Researcher: This site on the enamine deaminase RidA is mostly loops, mixing prolines and glycines with charged side chains. An antibody has to fit that surface while compensating the polar groups it takes out of water.

The target sequence is: MPLLRKQYPDIAPAGPTYSRSVIAGNMMFISGCTARGTDSQGKSMLEQLDVTLGRLVAVAAAEGAGPGSFAKITCFVTSIADYQLDSDRLEELFATHFQEEYPANSLIEISALAEPGLDVEVEAVVILE

The starting Fv, numbered sequentially along each chain, is: VH: QVQLQESGPGLVKPSETLSLTCTVSGFPVKSGSWHWVRQAPGKGLEWLGVIFGGKYPYYNTPFTSRLTISVDTSKNQFSLKLSSVTAADTAVYYCARQYEEALEHWGQGTLVTVSS VL: EIVLTQSPDFQSVTPKEKVTITCRASQSVFFNLHWYQQKPDQSPKLLIKHASTLASGIPSRFSGSGSGTDFTLTINSLEAEDAATYYCQQGESLPYTFGQGTKLEIK

In silico complex, binder last:
Amino acid sequence: MPLLRKQYPDIAPAGPTYSRSVIAGNMMFISGCTARGTDSQGKSMLEQLDVTLGRLVAVAAAEGAGPGSFAKITCFVTSIADYQLDSDRLEELFATHFQEEYPANSLIEISALAEPGLDVEVEAVVILE
Amino acid sequence: QVQLQESGPGLVKPSETLSLTCTVSGFPVKSGSWHWVRQAPGKGLEWLGVIFGGKYPYYNTPFTSRLTISVDTSKNQFSLKLSSVTAADTAVYYCARQYEEALEHWGQGTLVTVSS
Amino acid sequence: EIVLTQSPDFQSVTPKEKVTITCRASQSVFFNLHWYQQKPDQSPKLLIKHASTLASGIPSRFSGSGSGTDFTLTINSLEAEDAATYYCQQGESLPYTFGQGTKLEIK
């Protein structure tokens, strides 16, 4: 089965050691997105999460998949306390981006991300039709 | 439209602190990523550092002990302080705003001369 | 730190001709390579971002290509107003770095 490796530089630029997405049959694997290089780098975790989820949804949309096609995400955060600080805002973000068709989700606390001011990274698996 | 303008003394004595301010209009300085770049006369561009979200600075290696970048949100400004200056610090200093990972908006630049 | 080496340092060129400037990175910056134009006594101006994307308002005679360590800025059909110094800059790894510059003059 050939793998399709793709980049989306206008949505979420990737680095030199990975593809922004890899497509295997009807499964699309999206590498972890952050707020890197955006105006939200250095803002609050939930402001960064908004940009990050938007990037994931836009990458999937470039392959014709809507928010309801997200099967799994994994959220890496530098502070679970910060992630949970405003539960109403968190619920609004997920409802807005996934249109209430929520993926399976894991939440993991980590010590750091690649650049100063980054507090959340999210990777995804999307099912294509 | 985002606009940036540098201000500060054009002459600084050796061993003193060079202090510059960048005034930002059209975008809140507490958001975004704000850079300082300098250019010695007849030379190329040298990246000095950045501040992310008004709280997270990163300085180029030769400057880590002398350079401070900070933000004043009430005046919508960000600032550069470079301590213990010598003639080698004479340059045009630019402030710049990062957008989509590139330095999209630049100030006009201000010449700072280090001389007795 | 990532060193960017531009070639040539200086070029005297004839209007209407094609001009090519190169930038070589000491390690891969993937596509995170940007080009700036600086005219005498002016601030730098963004021309190309992410190796090949024209910045807003930049004439289509400018183009960029490359990835990894080798990048090219091309000016198709040079105009007199293109006399300037050109810099590449990588945004892949902090500290960010600039190439040494390429000065273009009109014959």
């Amino acid at each position: 089965m050939p793998l399709l490796r793709k980049q989306y530089p206008d949505i979420a630029p990737a680095g030199p050691t990975y593809s922004r997405s890899v497509i295997a049959g009807n499964m699309m694997f999206i590498s972890g997105c952050t707020a890197r290089g955006t105006d939200s780098q250095g803002k609050s975790m939930l402001e960064q999460l908004d940009v990050t989820l938007g990037r994931l949804v836009a990458v999937a949309a470039a392959e014709g998949a809507g928010p309801g096609s997200f099967a799994k995400i994994t959220c890496f955060v530098t502070s679970i306390a910060d992630y949970q600080l405003d539960s109403d805002r968190l619920e609004e973000l997920f409802a807005t981006h996934f249109q209430e068709e929520y993926p399976a989700n894991s939440l993991i606390e980590i010590s750091a991300l690649a650049e100063p001011g980054l507090d959340v990274e999210v990777e995804a698996v999307v099912i294509l039709e | 439209q985002v606009q940036l303008q540098e201000s500060g003394p054009g002459l600084v004595k050796p061993s003193e602190t060079l202090s510059l301010t960048c005034t930002v209009s059209g975008f809140p300085v507490k958001s975004g990523s704000w850079h300082w770049v300098r250019q010695a006369p007849g030379k190329g561009l040298e990246w000095l550092g950045v501040i992310f979200g008004g709280k997270y600075p990163y300085y180029n290696t030769p400057f880590t002990s002398r350079l401070t970048i900070s933000v004043d949100t009430s005046k919508n400004q960000f600032s550069l302080k470079l301590s213990s200056v010598t003639a080698a610090d004479t340059a045009v200093y630019y402030c710049a705003r990062q957008y989509e990972e590139a330095l999209e908006h630049w100030g006009q630049g201000t010449l700072v001369t280090v001389s007795s | 730190e990532i060193v960017l080496t531009q070639s040539p340092d200086f070029q005297s060129v004839t209007p209407k001709e094609k001009v090519t400037i190169t930038c070589r990175a000491s390690q891969s910056v993937f596509f995170n390579l940007h080009w700036y134009q600086q005219k005498p006594d002016q601030s730098p101006k963004l021309l190309i971002k992410h190796a090949s994307t024209l910045a807003s308002g930049i004439p289509s005679r400018f183009s960029g290509s490359g990835s990894g360590t080798d990048f090219t800025l091309t000016i198709n059909s040079l105009e007199a107003e293109d006399a300037a110094t050109y810099y590449c800059q990588q945004g892949e790894s902090l500290p960010y770095t600039f190439g040494q510059g390429t000065k273009l003059e009109i014959k």

How do they meet?

Modeller: All structures and binding outcomes here come from computational prediction rather than measurement. The heavy chain covers target Asp39 to Lys43 and Pro116, the light chain lies against target Ala14 to Pro16, and both reach target Arg36. This design is the baseline until a mutant outranks it.

Researcher: What does light-chain Glu92 to Phe do in CDR-L3?

Modeller: Predicted affinity falls, so glutamate stays. It rests against target Pro16 and hydrogen-bonds through its backbone to target Arg36. The ring may be too bulky, but the mutant has no reliable pose to confirm that.

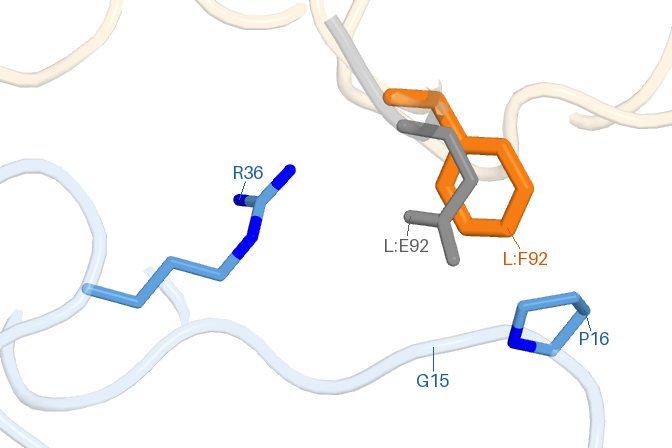
Light-chain Glu92 to Phe is shown near target Pro16 and Arg36, with the old side chain gray, the new one orange and target residues blue. Only one of the repeated predictions is pictured each time, with dashes for its possible hydrogen bonds; the discussion ignores those that don't recur across predictions.

Researcher: And heavy-chain Tyr56 to Lys with light-chain Phe30 to Gln?

Modeller: That mutant is expected to be a far weaker binder and is dropped. The CDR-H2 tyrosine covers target Gly42, Pro116 and Gly117, while the CDR-L1 phenylalanine covers target Gln7 and Ala14 to Pro16. Polar replacements plausibly suit these patches poorly, though their placement is uncertain and their effects cannot be separated.

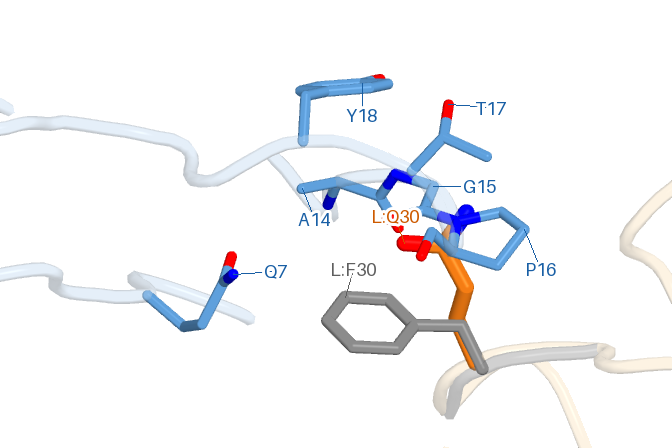
Light-chain Phe30 to Gln is overlaid on the baseline pose beside target Gln7 and Ala14 to Tyr18.

Researcher: What about heavy-chain Lys30 to Asp in CDR-H1?

Modeller: Predicted binding is improved, and this becomes the baseline. Lysine has no stable target contact, whereas aspartate grazes target Lys43. Neighbouring heavy-chain Ser31 also gains a hydrogen bond to the backbone of target Asp39. Reversing a positive charge near a target lysine probably helps the loop settle.

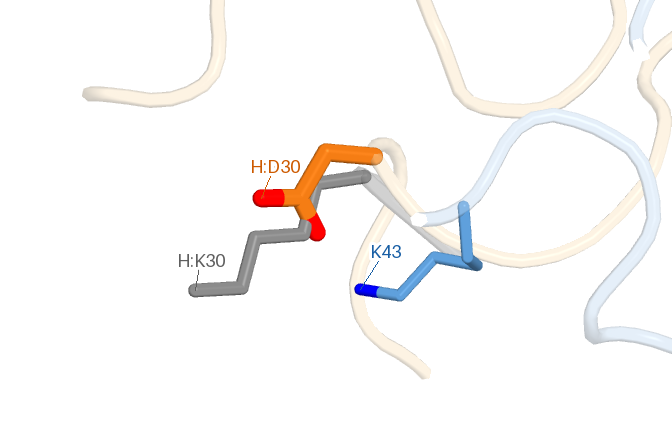
Heavy-chain Lys30 to Asp is shown with target Lys43.

Researcher: How does light-chain Asn32 to Glu fare?

Modeller: Predicted affinity is about the same, so asparagine stays. This CDR-L1 position trades a glancing contact with target Arg36 for packing against target Pro13. Meanwhile heavy-chain Glu101 loses its salt bridge to target Arg36, perhaps cancelling the gain.

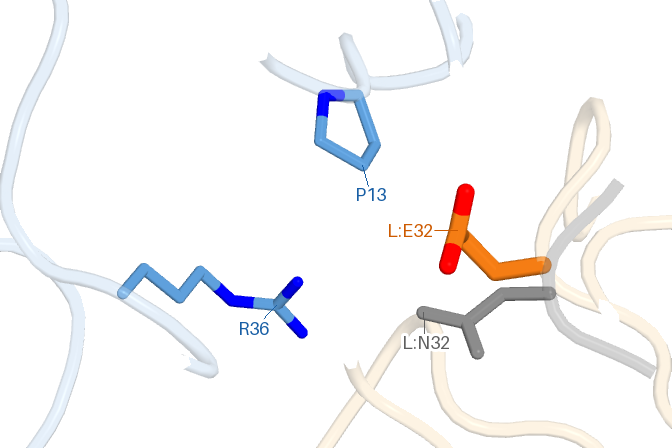
Light-chain Asn32 to Glu appears with target Pro13 and Arg36.

Researcher: Suppose heavy-chain Tyr56 to Thr comes with heavy-chain Glu101 to Asp?

Modeller: The mutant is roughly level by the score, and the baseline holds. Threonine keeps target Pro116 and Gly117 but misses Gly42. In CDR-H3, aspartate preserves the salt bridge to target Arg36, suggesting either acid can serve. Light-chain Glu92 also loses its packing against target Pro16.

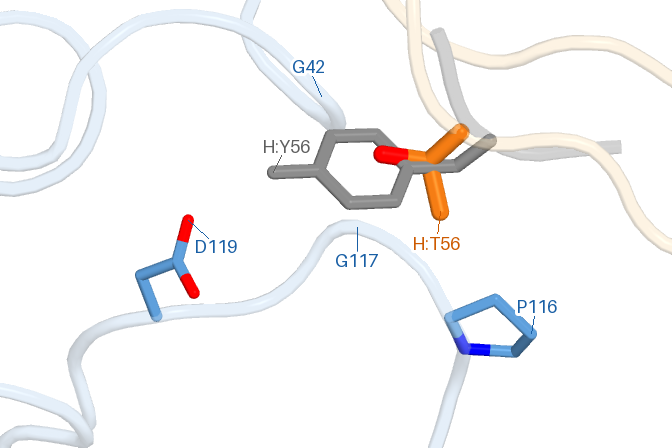
Heavy-chain Tyr56 to Thr is drawn with target Gly42, Pro116 and Gly117.

Researcher: What happens with light-chain Glu92 to Val?

Modeller: Predicted binding is essentially unchanged, and glutamate is retained. Valine makes the same contact with target Pro16 and the same backbone bond to target Arg36. The charge therefore looks dispensable, and phenylalanine's difficulty is more likely size or shape.

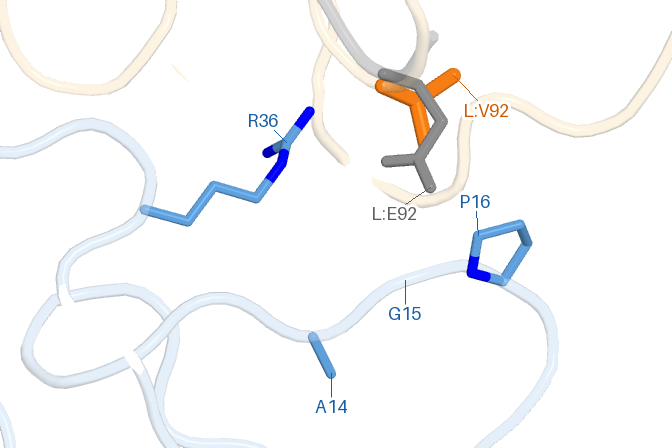
Light-chain Glu92 to Val is shown beside target Pro16 and Arg36.

Researcher: And heavy-chain Gly32 to Thr in CDR-H1?

Modeller: Predicted affinity falls sharply, so glycine stays. Its backbone hydrogen-bonds directly to the backbone of target Asp39. A side chain could obstruct that close approach or disfavor the loop's conformation, although the mutant cannot be placed with confidence.

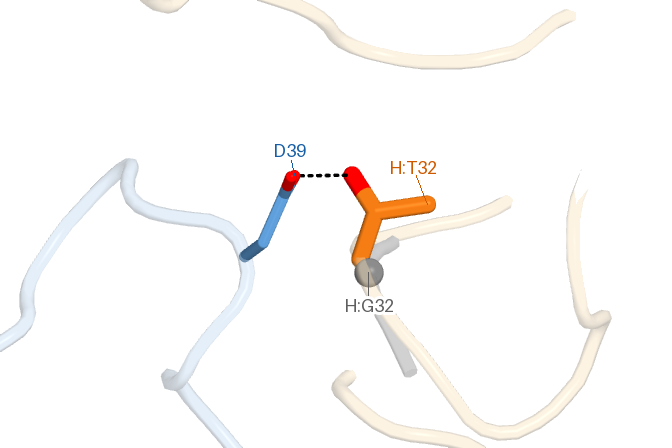
Heavy-chain Gly32 to Thr appears beside target Asp39.

Researcher: What if heavy-chain Asp30 to Leu accompanies heavy-chain Gly32 to Thr?

Modeller: The pair is far inferior by the score and is set aside. It removes the acid near target Lys43 and the glycine bonded to target Asp39, and no dependable pose emerges. Threonine alone already costs heavily, so leucine's share is unknown.

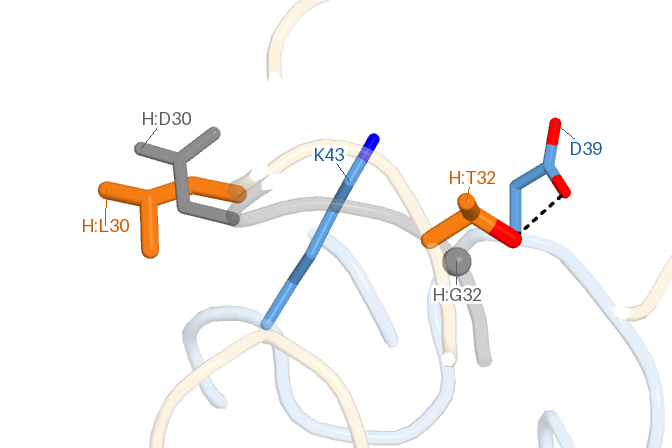
Heavy-chain Asp30 to Leu and Gly32 to Thr are drawn with target Asp39 and Lys43.

Researcher: How about heavy-chain Ser31 to Ile with light-chain Gly91 to Ser?

Modeller: This mutant is predicted to bind much more weakly, and neither mutation is kept. Isoleucine lies against target Asp39 and Lys43 but lacks the hydroxyl that bonds to the Asp39 backbone. In CDR-L3, serine retains glycine's backbone bond to target Arg36, and light-chain Asn32 gains a bond to the backbone of target Ala14. Putting a hydrophobic group among charges may be the cost, but either mutation could be responsible.

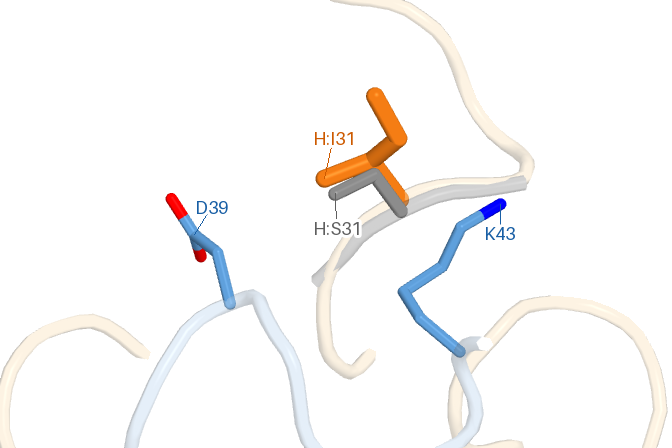
Heavy-chain Ser31 to Ile is shown with target Asp39 and Lys43.

Researcher: What does heavy-chain Gly32 to Arg give?

Modeller: Predicted binding is greatly reduced, leaving the baseline in place. Arginine could in principle pair with target Asp39, glycine's backbone partner, but no trustworthy pose supports that. As with threonine, room or backbone geometry seems to be the constraint.

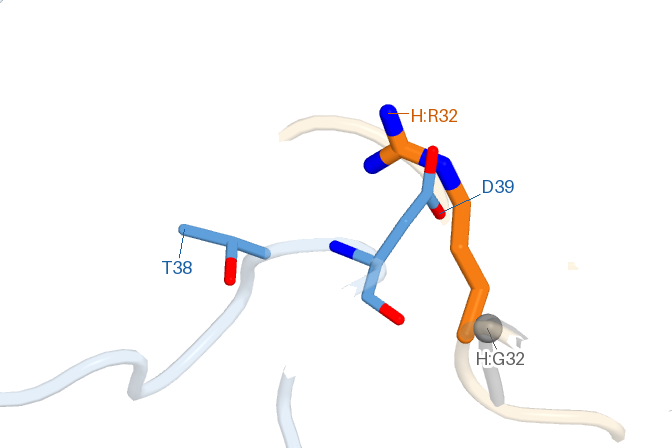
Heavy-chain Gly32 to Arg is overlaid on the baseline pose near target Thr38 and Asp39.

Researcher: And light-chain Phe30 to Leu?

Modeller: Predicted affinity rises, and leucine joins heavy-chain Asp30 in the baseline. It still covers target Ala14 to Pro16, while the contact with target Gln7 passes to light-chain Phe31. A smaller hydrophobic side chain apparently fits this loop well, with no need for a ring.

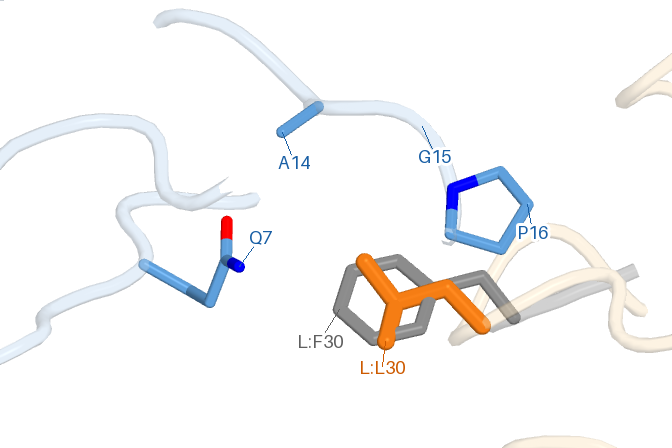
Light-chain Phe30 to Leu appears with target Gln7 and Ala14 to Pro16.

Researcher: What follows from heavy-chain Glu101 to Val?

Modeller: A much weaker binder is expected, so glutamate remains. The salt bridge to target Arg36 disappears, and valine only brushes that arginine and target Gly37. This suggests the arginine needs an acidic partner.

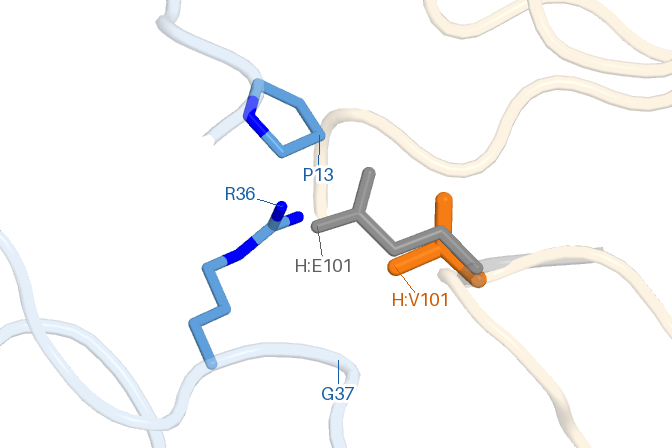
Heavy-chain Glu101 to Val is drawn with target Pro13, Arg36 and Gly37.

Researcher: How does heavy-chain Gly32 to Leu fare with light-chain Leu30 to Phe?

Modeller: Predicted affinity falls steeply, and the baseline stands. With no credible pose, the new contacts are unknown. The reversion restores the less favored residue against target Ala14 to Pro16, but the other glycine mutants suggest that most of the damage arises beside target Asp39.

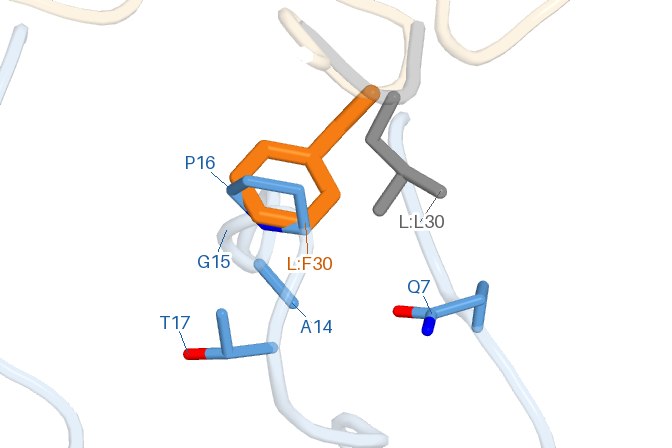
Light-chain Leu30 to Phe is overlaid on the baseline pose beside target Gln7 and Ala14 to Thr17.

Researcher: What about heavy-chain Tyr56 to Thr alone?

Modeller: It is inferior by the score, so tyrosine stays. Threonine again reaches target Pro116 and Gly117 but not Gly42. Light-chain Leu94 gains contact with target Pro116, while light-chain Phe31 loses target Gln7. The ring's reach seems useful, and the earlier neutral result may reflect the accompanying heavy-chain Asp101 or the different baseline.

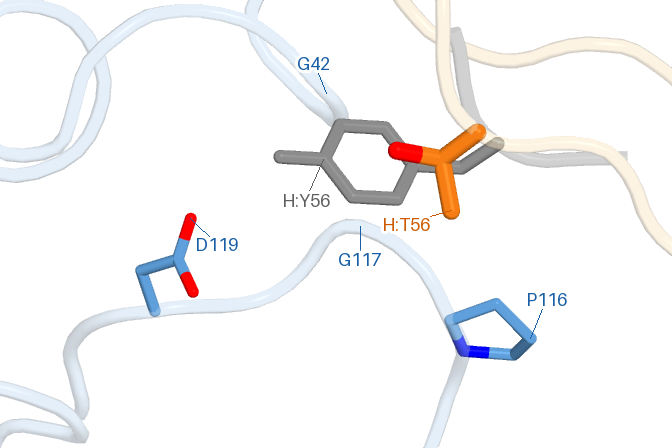
Heavy-chain Tyr56 to Thr is shown near target Gly42, Pro116 and Gly117.

Researcher: And heavy-chain Ser31 to Arg with light-chain Gly91 to Glu?

Modeller: The mutant is predicted to bind more tightly and becomes the baseline. Arginine gives up serine's bond to target Asp39, stays against target Lys43 and forms a salt bridge with Glu47 on a target helix. Light-chain Glu91 keeps the backbone bond to target Arg36 and adds a salt bridge to it. Heavy-chain Glu101 switches from that arginine to target Arg55, also gaining contact with target Pro13 and a backbone-to-backbone bond with target Gly37. The added charge pairing plausibly explains the gain, though neither mutation can be credited alone.

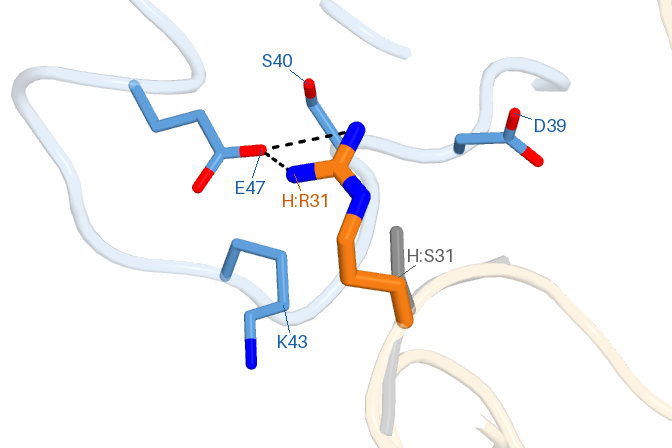
Heavy-chain Ser31 to Arg appears with target Asp39, Lys43 and Glu47.

Researcher: Which design ranks highest overall?

Modeller: That one, which is expected to be a far stronger binder than the start. It carries heavy-chain Lys30 to Asp and Ser31 to Arg, plus light-chain Phe30 to Leu and Gly91 to Glu. Its interface is confidently modelled, and also includes hydrogen bonds from light-chain His50 and Thr53 to target Asp10.

Its sequence is: VH: QVQLQESGPGLVKPSETLSLTCTVSGFPVDRGSWHWVRQAPGKGLEWLGVIFGGKYPYYNTPFTSRLTISVDTSKNQFSLKLSSVTAADTAVYYCARQYEEALEHWGQGTLVTVSS VL: EIVLTQSPDFQSVTPKEKVTITCRASQSVLFNLHWYQQKPDQSPKLLIKHASTLASGIPSRFSGSGSGTDFTLTINSLEAEDAATYYCQQEESLPYTFGQGTKLEIK

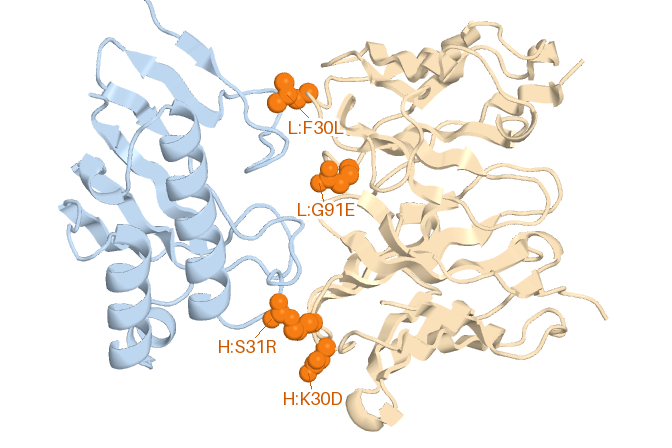
The final complex shows the target in pale blue and the binder in pale orange, with side chains that differ from the start as orange spheres.

Researcher: So what does this target want from a binder?

Modeller: The predictions favor close backbone pairing surrounded by matched charges. Heavy-chain Gly32 meets target Asp39, which also pairs with heavy-chain Arg97, a position not varied here. Acids at light-chain 91 and heavy-chain 101 serve target Arg36 and Arg55. Heavy-chain 30 favors an acid near target Lys43, and arginine at heavy-chain 31 reaches target Glu47, though its support comes only in combination with light-chain Glu91.

For the target's proline patches, the predictions favor leucine at light-chain 30 and tyrosine at heavy-chain 56, while light-chain 92 accepts glutamate or valine. They disfavor replacing heavy-chain Gly32, removing the acid at heavy-chain 101, putting a bulky ring at light-chain 92, or making light-chain 30 and heavy-chain 56 both flexible and polar.